# Designing a nanobody against a GIY-YIG nuclease family protein

The target is a GIY-YIG nuclease family protein from Pseudomonadota.

Target sequence: MYVLKPGIKRDPVRRWALPDRIFFGHGACYILAGVYLAAPPLARFHAERIIPAEGLPGAHVYVTDGRLAFDYHGYSLRTRLLAHHRRGWAARFEGWEGTVEPADFPLLDTPALNARRMLGPDQYLHDPIPRARAFIARVDHAEAAGRALKRALETAAPDA

Starting nanobody, numbered sequentially along the chain: QVQLQESGGGLVQPGGSLRLSCAASGGSSNLQAMSWVRQAPGEGREWVSSIWVDNGETFYADSVKGRFTIARDNVKNTLYLLMDSLKSDDTAVYYCAKLDLDPRSSEIVHWGQGTQVTVSS

This is the structural model for those sequences.
């Protein structure tokens, strides 16, 4: 798991200069989720939030249909996304805990985002919405979703 | 508890068709994907196709798109693979697999015994 250097989130120019996966993985995950849901490439997706226990870092927003998830990593099983997130933060914060809840607020609305200490789209150096749209458009979504299942089946241990 | 039994394999000419069946018994209340995975002699396992049990959404490997169809009969609890336009490269043992998802832990996969498909002139 990539850990963003201190100070980059407070510098709009340096934040904008991050590669797309880092940009959407560290601070702009809700923008990616909101743009996904505005024109969903796969049906039945909705947003969820990972909410760390009080005082811990590791908040995250992704989209899911309950089985698969999509975020800056691309497609994965929802269970693998959650396990990967927990493992990455537990390595840095002993006893890391978090809950998962629906993200039931407007993900691209600046007042709603500011109420949750998130930047609205108009508060970035440039508009992140077209950037997220291009990121999503580069993915062959049906094929990538199938690859998430492929990885699970090809890496699973055989039943004894 | 979960038992998977494949049938319908055999010898077929190139361009031919076969339908594989996988009778499933035993169960889980978890989210489930049913899948076909094949293994040719001397090769690793190759994922072929999957279907989500609850909503019927399907996925295919590029090598079989347009030629193979995965389907499930809810009444019989049976998974099918309809294989059309078969090629010699499709020769393999085809396994039925059931992927059980647990939201808190790693996934569990149950495997059948396999059925041989041979495409030969």
């Amino acid at each position: 798991m990539y850990v963003l250097k201190p100070g980059i989130k407070r510098d709009p120019v340096r934040r904008w200069a991050l590669p797309d996966r880092i940009f959407f993985g560290h601070g702009a995950c809700y923008i990616l989720a909101g743009v996904y849901l505005a024109a969903p490439p796969l049906a039945r997706f909705h947003a969820e939030r990972i909410i760390p226990a009080e005082g811990l870092p590791g908040a995250h927003v992704y989209v899911t249909d309950g089985r698969l998830a999509f975020d800056y990593h691309g497609y994965s099983l929802r269970t693998r996304l959650l396990a990967h997130h927990r493992r990455g933060w537990a390595a840095r914060f002993e006893g890391w805990e978090g809950t998962v809840e629906p993200a039931d607020f407007p993900l691209l609305d600046t007042p709603a985002l500011n109420a949750r200490r998130m930047l609205g789209p108009d508060q970035y150096l440039h508009d992140p919405i077209p950037r997220a749209r291009a990121f999503i458009a580069r993915v062959d979504h049906a094929e990538a979703a199938g690859r998430a299942l492929k990885r699970a089946l090809e890496t699973a241990a055989p039943d004894a | 508890q979960v038992q998977l039994q494949e049938s319908g394999g055999g010898l077929v000419q190139p361009g031919g068709s076969l339908r594989l069946s996988c009778a499933a018994s035993g169960g889980s209340s978890n989210l489930q994907a049913m899948s076909w995975v094949r293994q040719a002699p001397g090769e690793g396992r190759e994922w072929v196709s999957s279907i989500w049990v609850d909503n019927g959404e399907t996925f295919y490997a590029d090598s079989v798109k347009g030629r193979f169809t995965i389907a499930r009969d809810n009444v019989k609890n049976t998974l099918y693979l309809l294989m059309d336009s078969l090629k010699s490269d499709d020769t393999a043992v085809y396994y039925c697999a059931k992927l059980d998802l647990d939201p808190r832990s790693s996934e569990i996969v149950h495997w059948g015994q396999g059925t041989q498909v041979t495409v030969s002139s």

All structures and binding outcomes here are computed, not measured.

## The CDRs around target R67 and L149

Q: Binder W52, in CDR2, rests against target R67, L68 and L149. What does W to V at position 52 do?

A: Predicted affinity decreases sharply, and no reliable binding pose emerges. Valine is probably too small to span the surface that tryptophan covers. The starting design stays.

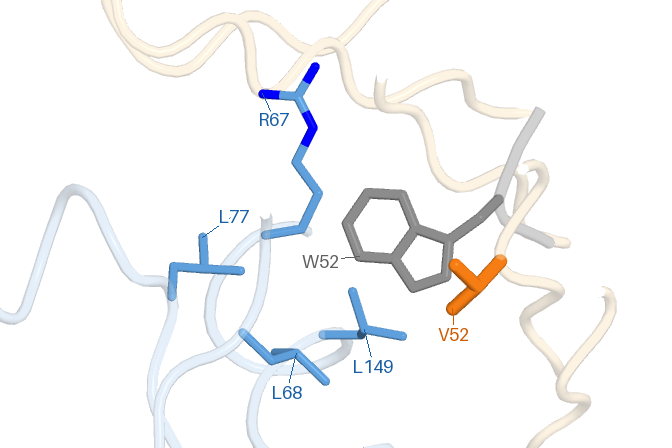
W to V at position 52 near target R67, L68, L77 and L149, with the old side chain gray, the new one orange and target residues blue. Only one of the repeated predictions is pictured each time, with dashes for its possible hydrogen bonds; only those that persist from model to model count as bonds in the text.

Q: The next trial combines L to I at position 31 in CDR1 with D to H at 102, R to S at 104 and I to T at 108 in CDR3. Of the old residues, only L31 steadily contacts the target, at R67. How does it fare?

A: It comes out ahead in the prediction and becomes the best design so far. Binder I31 still meets target R67, and H102 grazes target T79. Such similar contacts do not explain the gain.

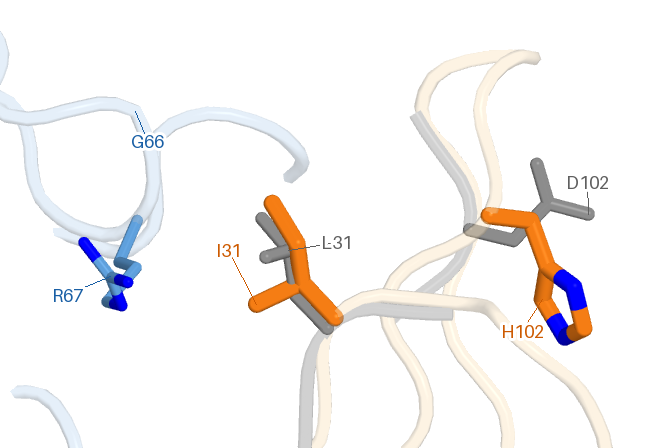
L to I at position 31 and D to H at 102, with target G66 and R67.

Q: Binder I31 lies against target R67, and F59 against target A145, G146 and L149. What follows from I to P at position 31 with F to L at 59?

A: Predicted affinity decreases, so both are dropped. P31 keeps its contact, but L59 only skims the target helix. Leucine may cover it less well than an aromatic ring, or proline may constrain CDR1.

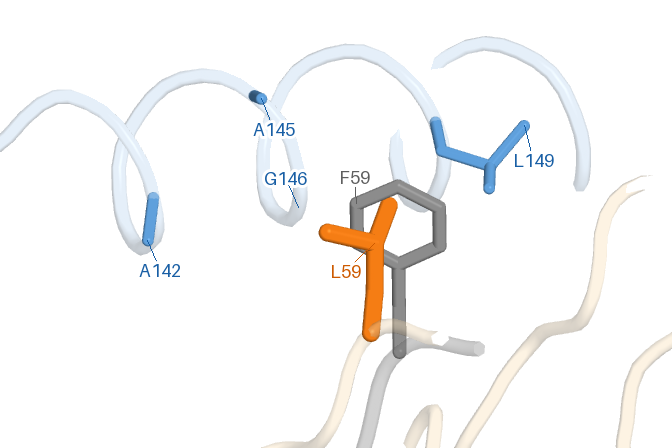
F to L at position 59, with target A142, A145, G146 and L149.

## CDR3 beside target T79

Q: Binder S106 lightly brushes target T79. What comes of S to E at position 106?

A: Predicted affinity increases, and the substitution is carried forward. E106 reaches target A83 and forms a salt bridge with target R87, so its added length and negative charge probably both help.

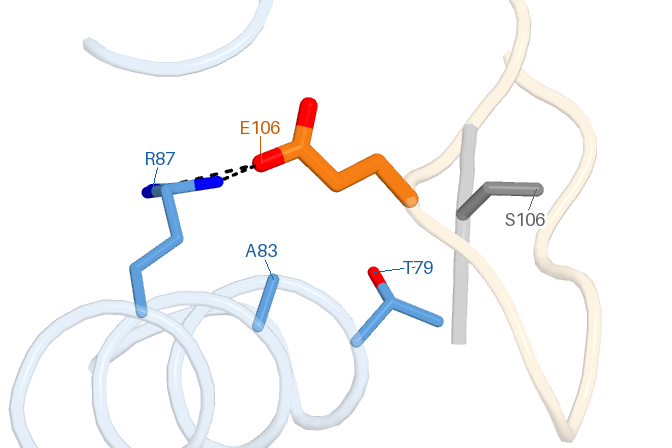
S to E at position 106, with target T79, A83 and R87.

Q: Binder D54 forms a salt bridge with target R67, while E106 meets target A83 and R87. What about D to I at position 54 with E to Y at 106?

A: The pair comes out far behind in the prediction and is discarded. I54 has no steady target contact, and Y106 just reaches target T79. Losing both salt bridges is a plausible cause, although binder E57 now pairs with target R67.

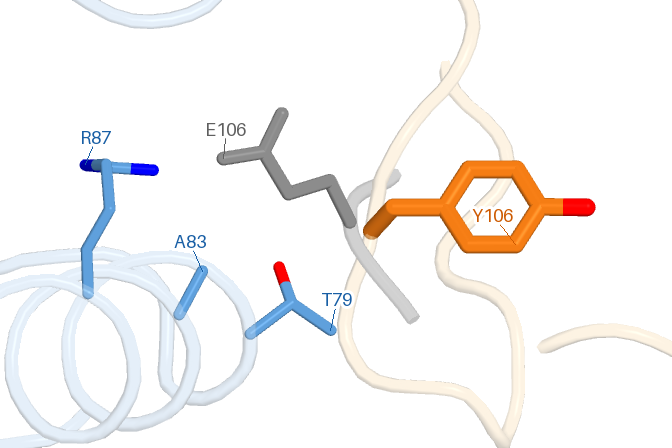
E to Y at position 106, with target T79, A83 and R87.

Q: Binder S105 grazes target T79, and T108 has no steady target partner. How do S to G at position 105 and T to I at 108 perform?

A: Predicted affinity decreases, and neither is kept. I108 meets target D159, and CDR3 gains backbone hydrogen bonds to target A157. However, binder W47 loses target L153 and E154, which may outweigh those gains.

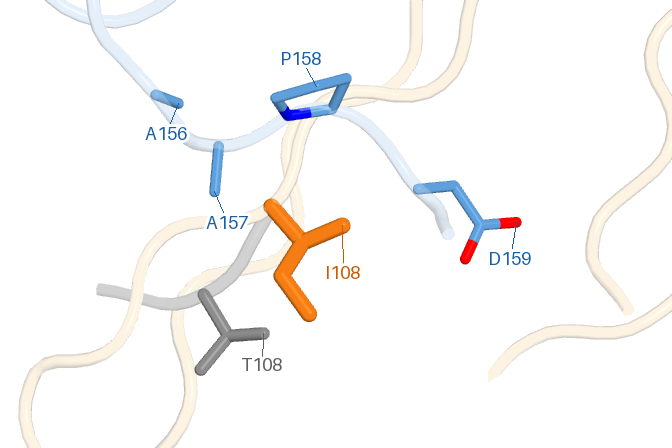
T to I at position 108, with target A156 through D159.

## The target helix at L149 and L153, and neighbouring CDRs

Q: Binder S50 makes faint contact with target L149 and L153. What is the effect of S to P at position 50?

A: The variant falls behind in the prediction, so serine stays. P50 presses against target L149, K150 and L153, but binder S35 and W47 lose contacts along that helix. Proline may gain its packing at its neighbours' expense.

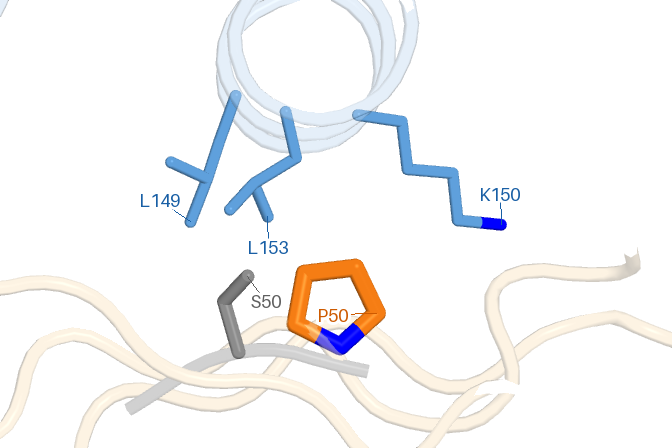
S to P at position 50, with target L149, K150 and L153.

Q: Binder A33 just reaches target L149, and S105 brushes target T79. What happens with A to L at position 33 and S to G at 105?

A: Predicted affinity increases, making this the best design so far. L33 settles against target L149, while G105 skims target R78, T79 and L82. Binder V37, P103 and E107 gain contacts, though W47 and W52 lose some. Leucine against leucine is a plausible hydrophobic benefit, but glycine may also help CDR3 adjust.

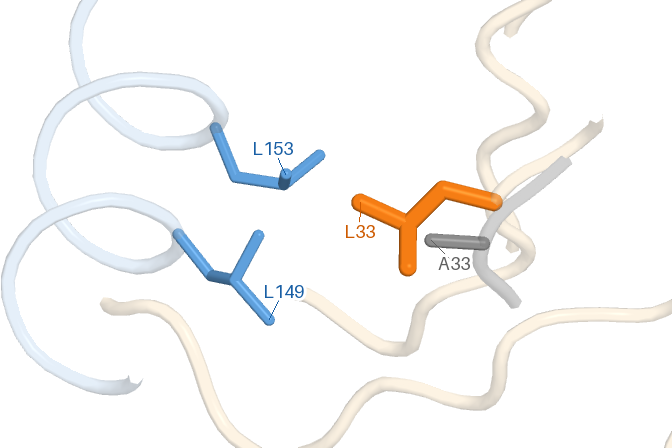
A to L at position 33, with target L149 and L153.

Q: Binder S35 and L99 touch target L153, P103 makes a backbone hydrogen bond to target R78, and E106 now only grazes target T79. What about S to I at position 35, L to Y at 99, P to L at 103 and E to H at 106?

A: Predicted affinity decreases steeply, and the set is dropped. No dependable pose remains to explain why. The larger residues at 35 and 99 might crowd target L153, or losing proline might loosen CDR3.

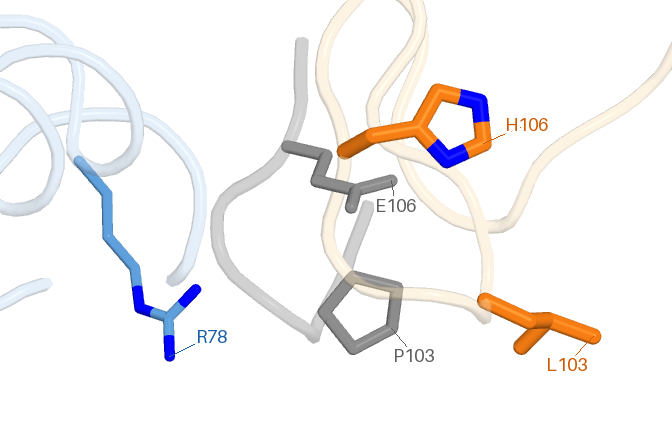
E to H at position 106 and P to L at 103, laid onto the earlier design's pose, with target R78.

Q: Binder N55 lightly touches target R44 and R67. What does N to Q at position 55 bring?

A: Predicted affinity is about the same, so asparagine stays. Q55 makes the same faint contacts, as might be expected of a similar amide. Binder D54 loses its salt bridge to target R67 while F59 gains target G146, suggesting that this bridge alone is not essential.

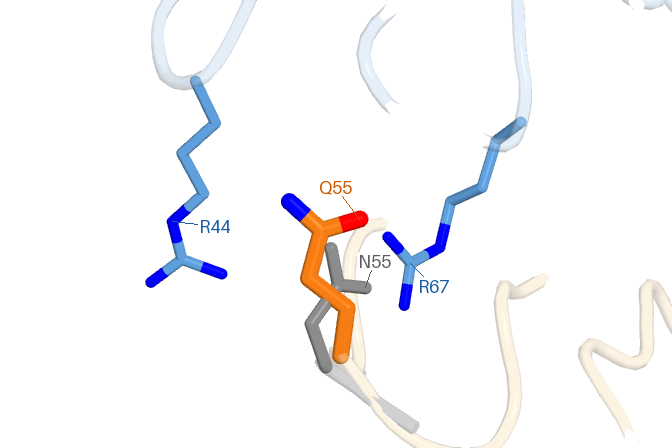
N to Q at position 55, with target R44 and R67.

Q: Binder S35 sits against target L153, and S50 skims target L149 and L153. How does S to I at positions 35 and 50 fare?

A: It comes out far behind in the prediction, and both serines remain. The isoleucines contact the helix, but binder V37 loses target L153 and W47 loses target E154. Their branched bulk may keep the helix from seating, despite the hydrophobic match.

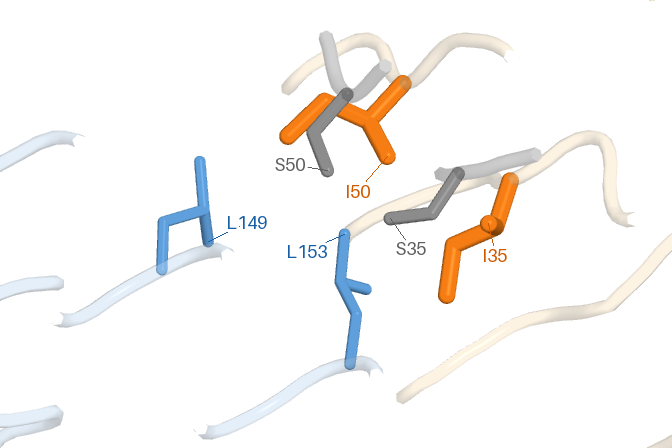
S to I at positions 35 and 50, with target L149 and L153.

## The target surface from G66 to L82

Q: Binder L33 contacts target L149, W52 target R67 and L77, L99 target L153, and L101 target L77 and T79. What results from L to I at position 33, W to P at 52, and L to V at 99 and 101?

A: A large decrease in predicted affinity rules the set out. All four new residues touch the target, but the pose shifts and binder S35 and W47 lose target L153. Smaller side chains may no longer support the earlier fit, though no single substitution can be blamed.

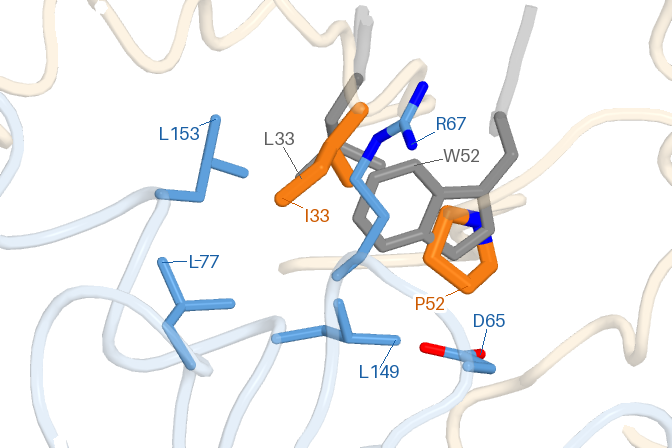
W to P at position 52 and L to I at 33, with target D65, R67, L77, L149 and L153.

Q: Binder I31 meets target G66 and R67, L33 target L149, D54 target R67, and L101 target L77 and T79. What about I to L at position 31, L to I at 33, D to L at 54 and L to E at 101?

A: The variant lands far behind in the prediction, without a reliable pose, and is set aside. Placing a charge beside hydrophobic target L77 is one possible cost, and removing the acid beside target R67 is another.

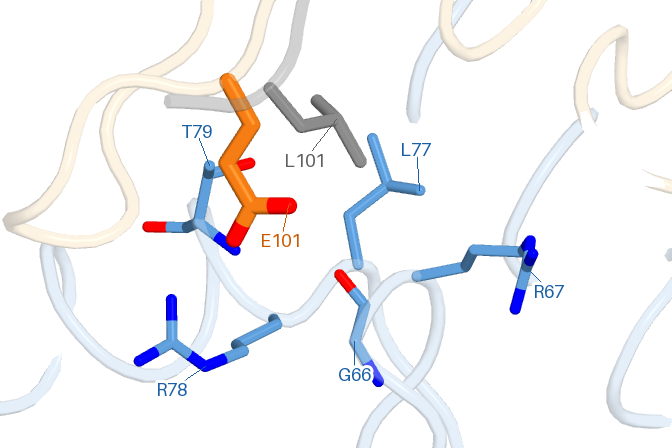
L to E at position 101, laid onto the earlier design's pose, with target G66, R67 and L77 through T79.

Q: Binder S50 grazes target L149 and L153, N55 target R44 and R67, G105 target R78, T79 and L82, and H110 target D159. What follows from S to E at position 50, N to E at 55, G to L at 105 and H to D at 110?

A: Predicted affinity decreases greatly, and none is kept. With no trustworthy pose, the cause is uncertain. Glutamate may suit the target's leucines poorly, and position 105 may lack room for leucine.

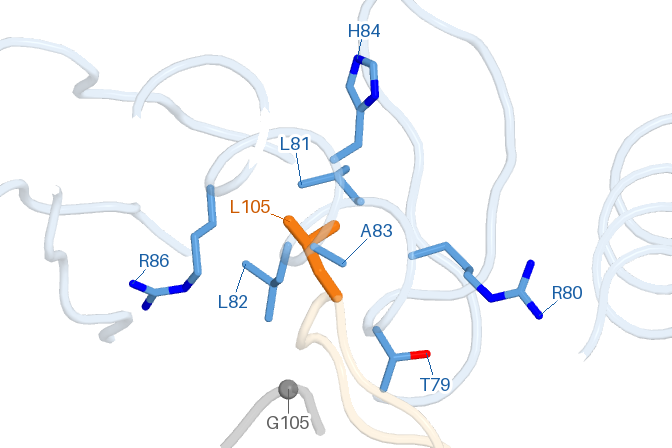
G to L at position 105, laid onto the earlier design's pose, with target T79 through H84 and R86.

Q: Binder I31 rests on target G66 and R67, while H102 brushes target R78 and T79. What do I to L at position 31 and H to D at 102, both returns to starting residues, do?

A: They come out far behind in the prediction and are dropped. L31 keeps only target R67, D102 grazes only target T79, and binder E57 sits near the like charge of target D65. These modest changes do not fully explain the loss, but at least one of I31 and H102 appears to matter.

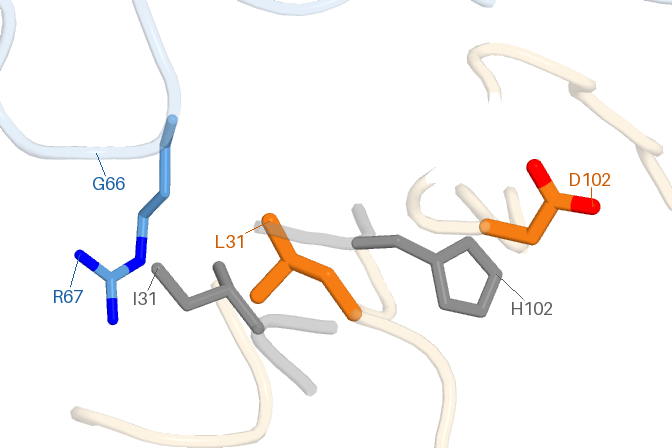
I to L at position 31 and H to D at 102, with target G66 and R67.

## The whole interface

The overall best design comes out far ahead of the start in the prediction. It carries I31, L33, H102, S104, G105, E106 and T108.

Final sequence: QVQLQESGGGLVQPGGSLRLSCAASGGSSNIQLMSWVRQAPGEGREWVSSIWVDNGETFYADSVKGRFTIARDNVKNTLYLLMDSLKSDDTAVYYCAKLDLHPSGEETVHWGQGTQVTVSS

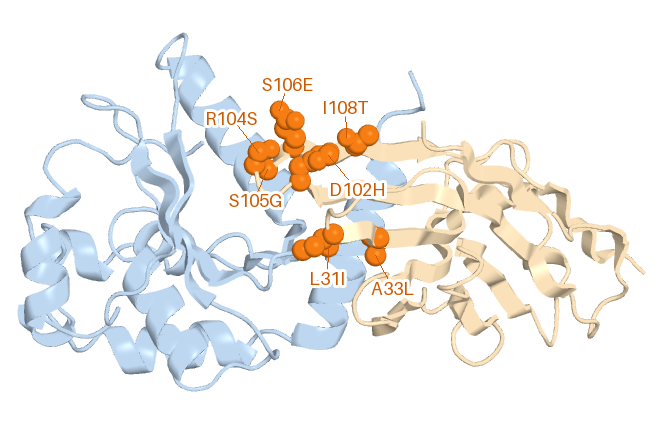
The final complex, with the target pale blue, the binder pale orange and side chains that differ from the start as orange spheres.

The predictions favor hydrophobic cover for target L149 and L153, supplied by binder L33, V37, W47, F59 and L99, with small serines at 35 and 50. Around target R67, they favor the large aromatic W52, alongside I31 and acidic D54, although those two are tested only in combinations.

In CDR3, the favored design sets hydrophobic L101 against target L77, the backbone of P103 against target R78, and acidic E107 against target R80. Binder W111 covers target P158 and D159. Glutamate at 106 raises predicted affinity when introduced, though its salt bridge does not persist in the final complex.

The predictions argue against shrinking binder W52 or putting proline at 50. Less directly, they disfavor bulk at 35 and 50, charge at 101, removing the acids at 54 and 106 together, and restoring L31 with D102. Above all, they favor new contacts that leave binder W47 seated against target L153 and E154.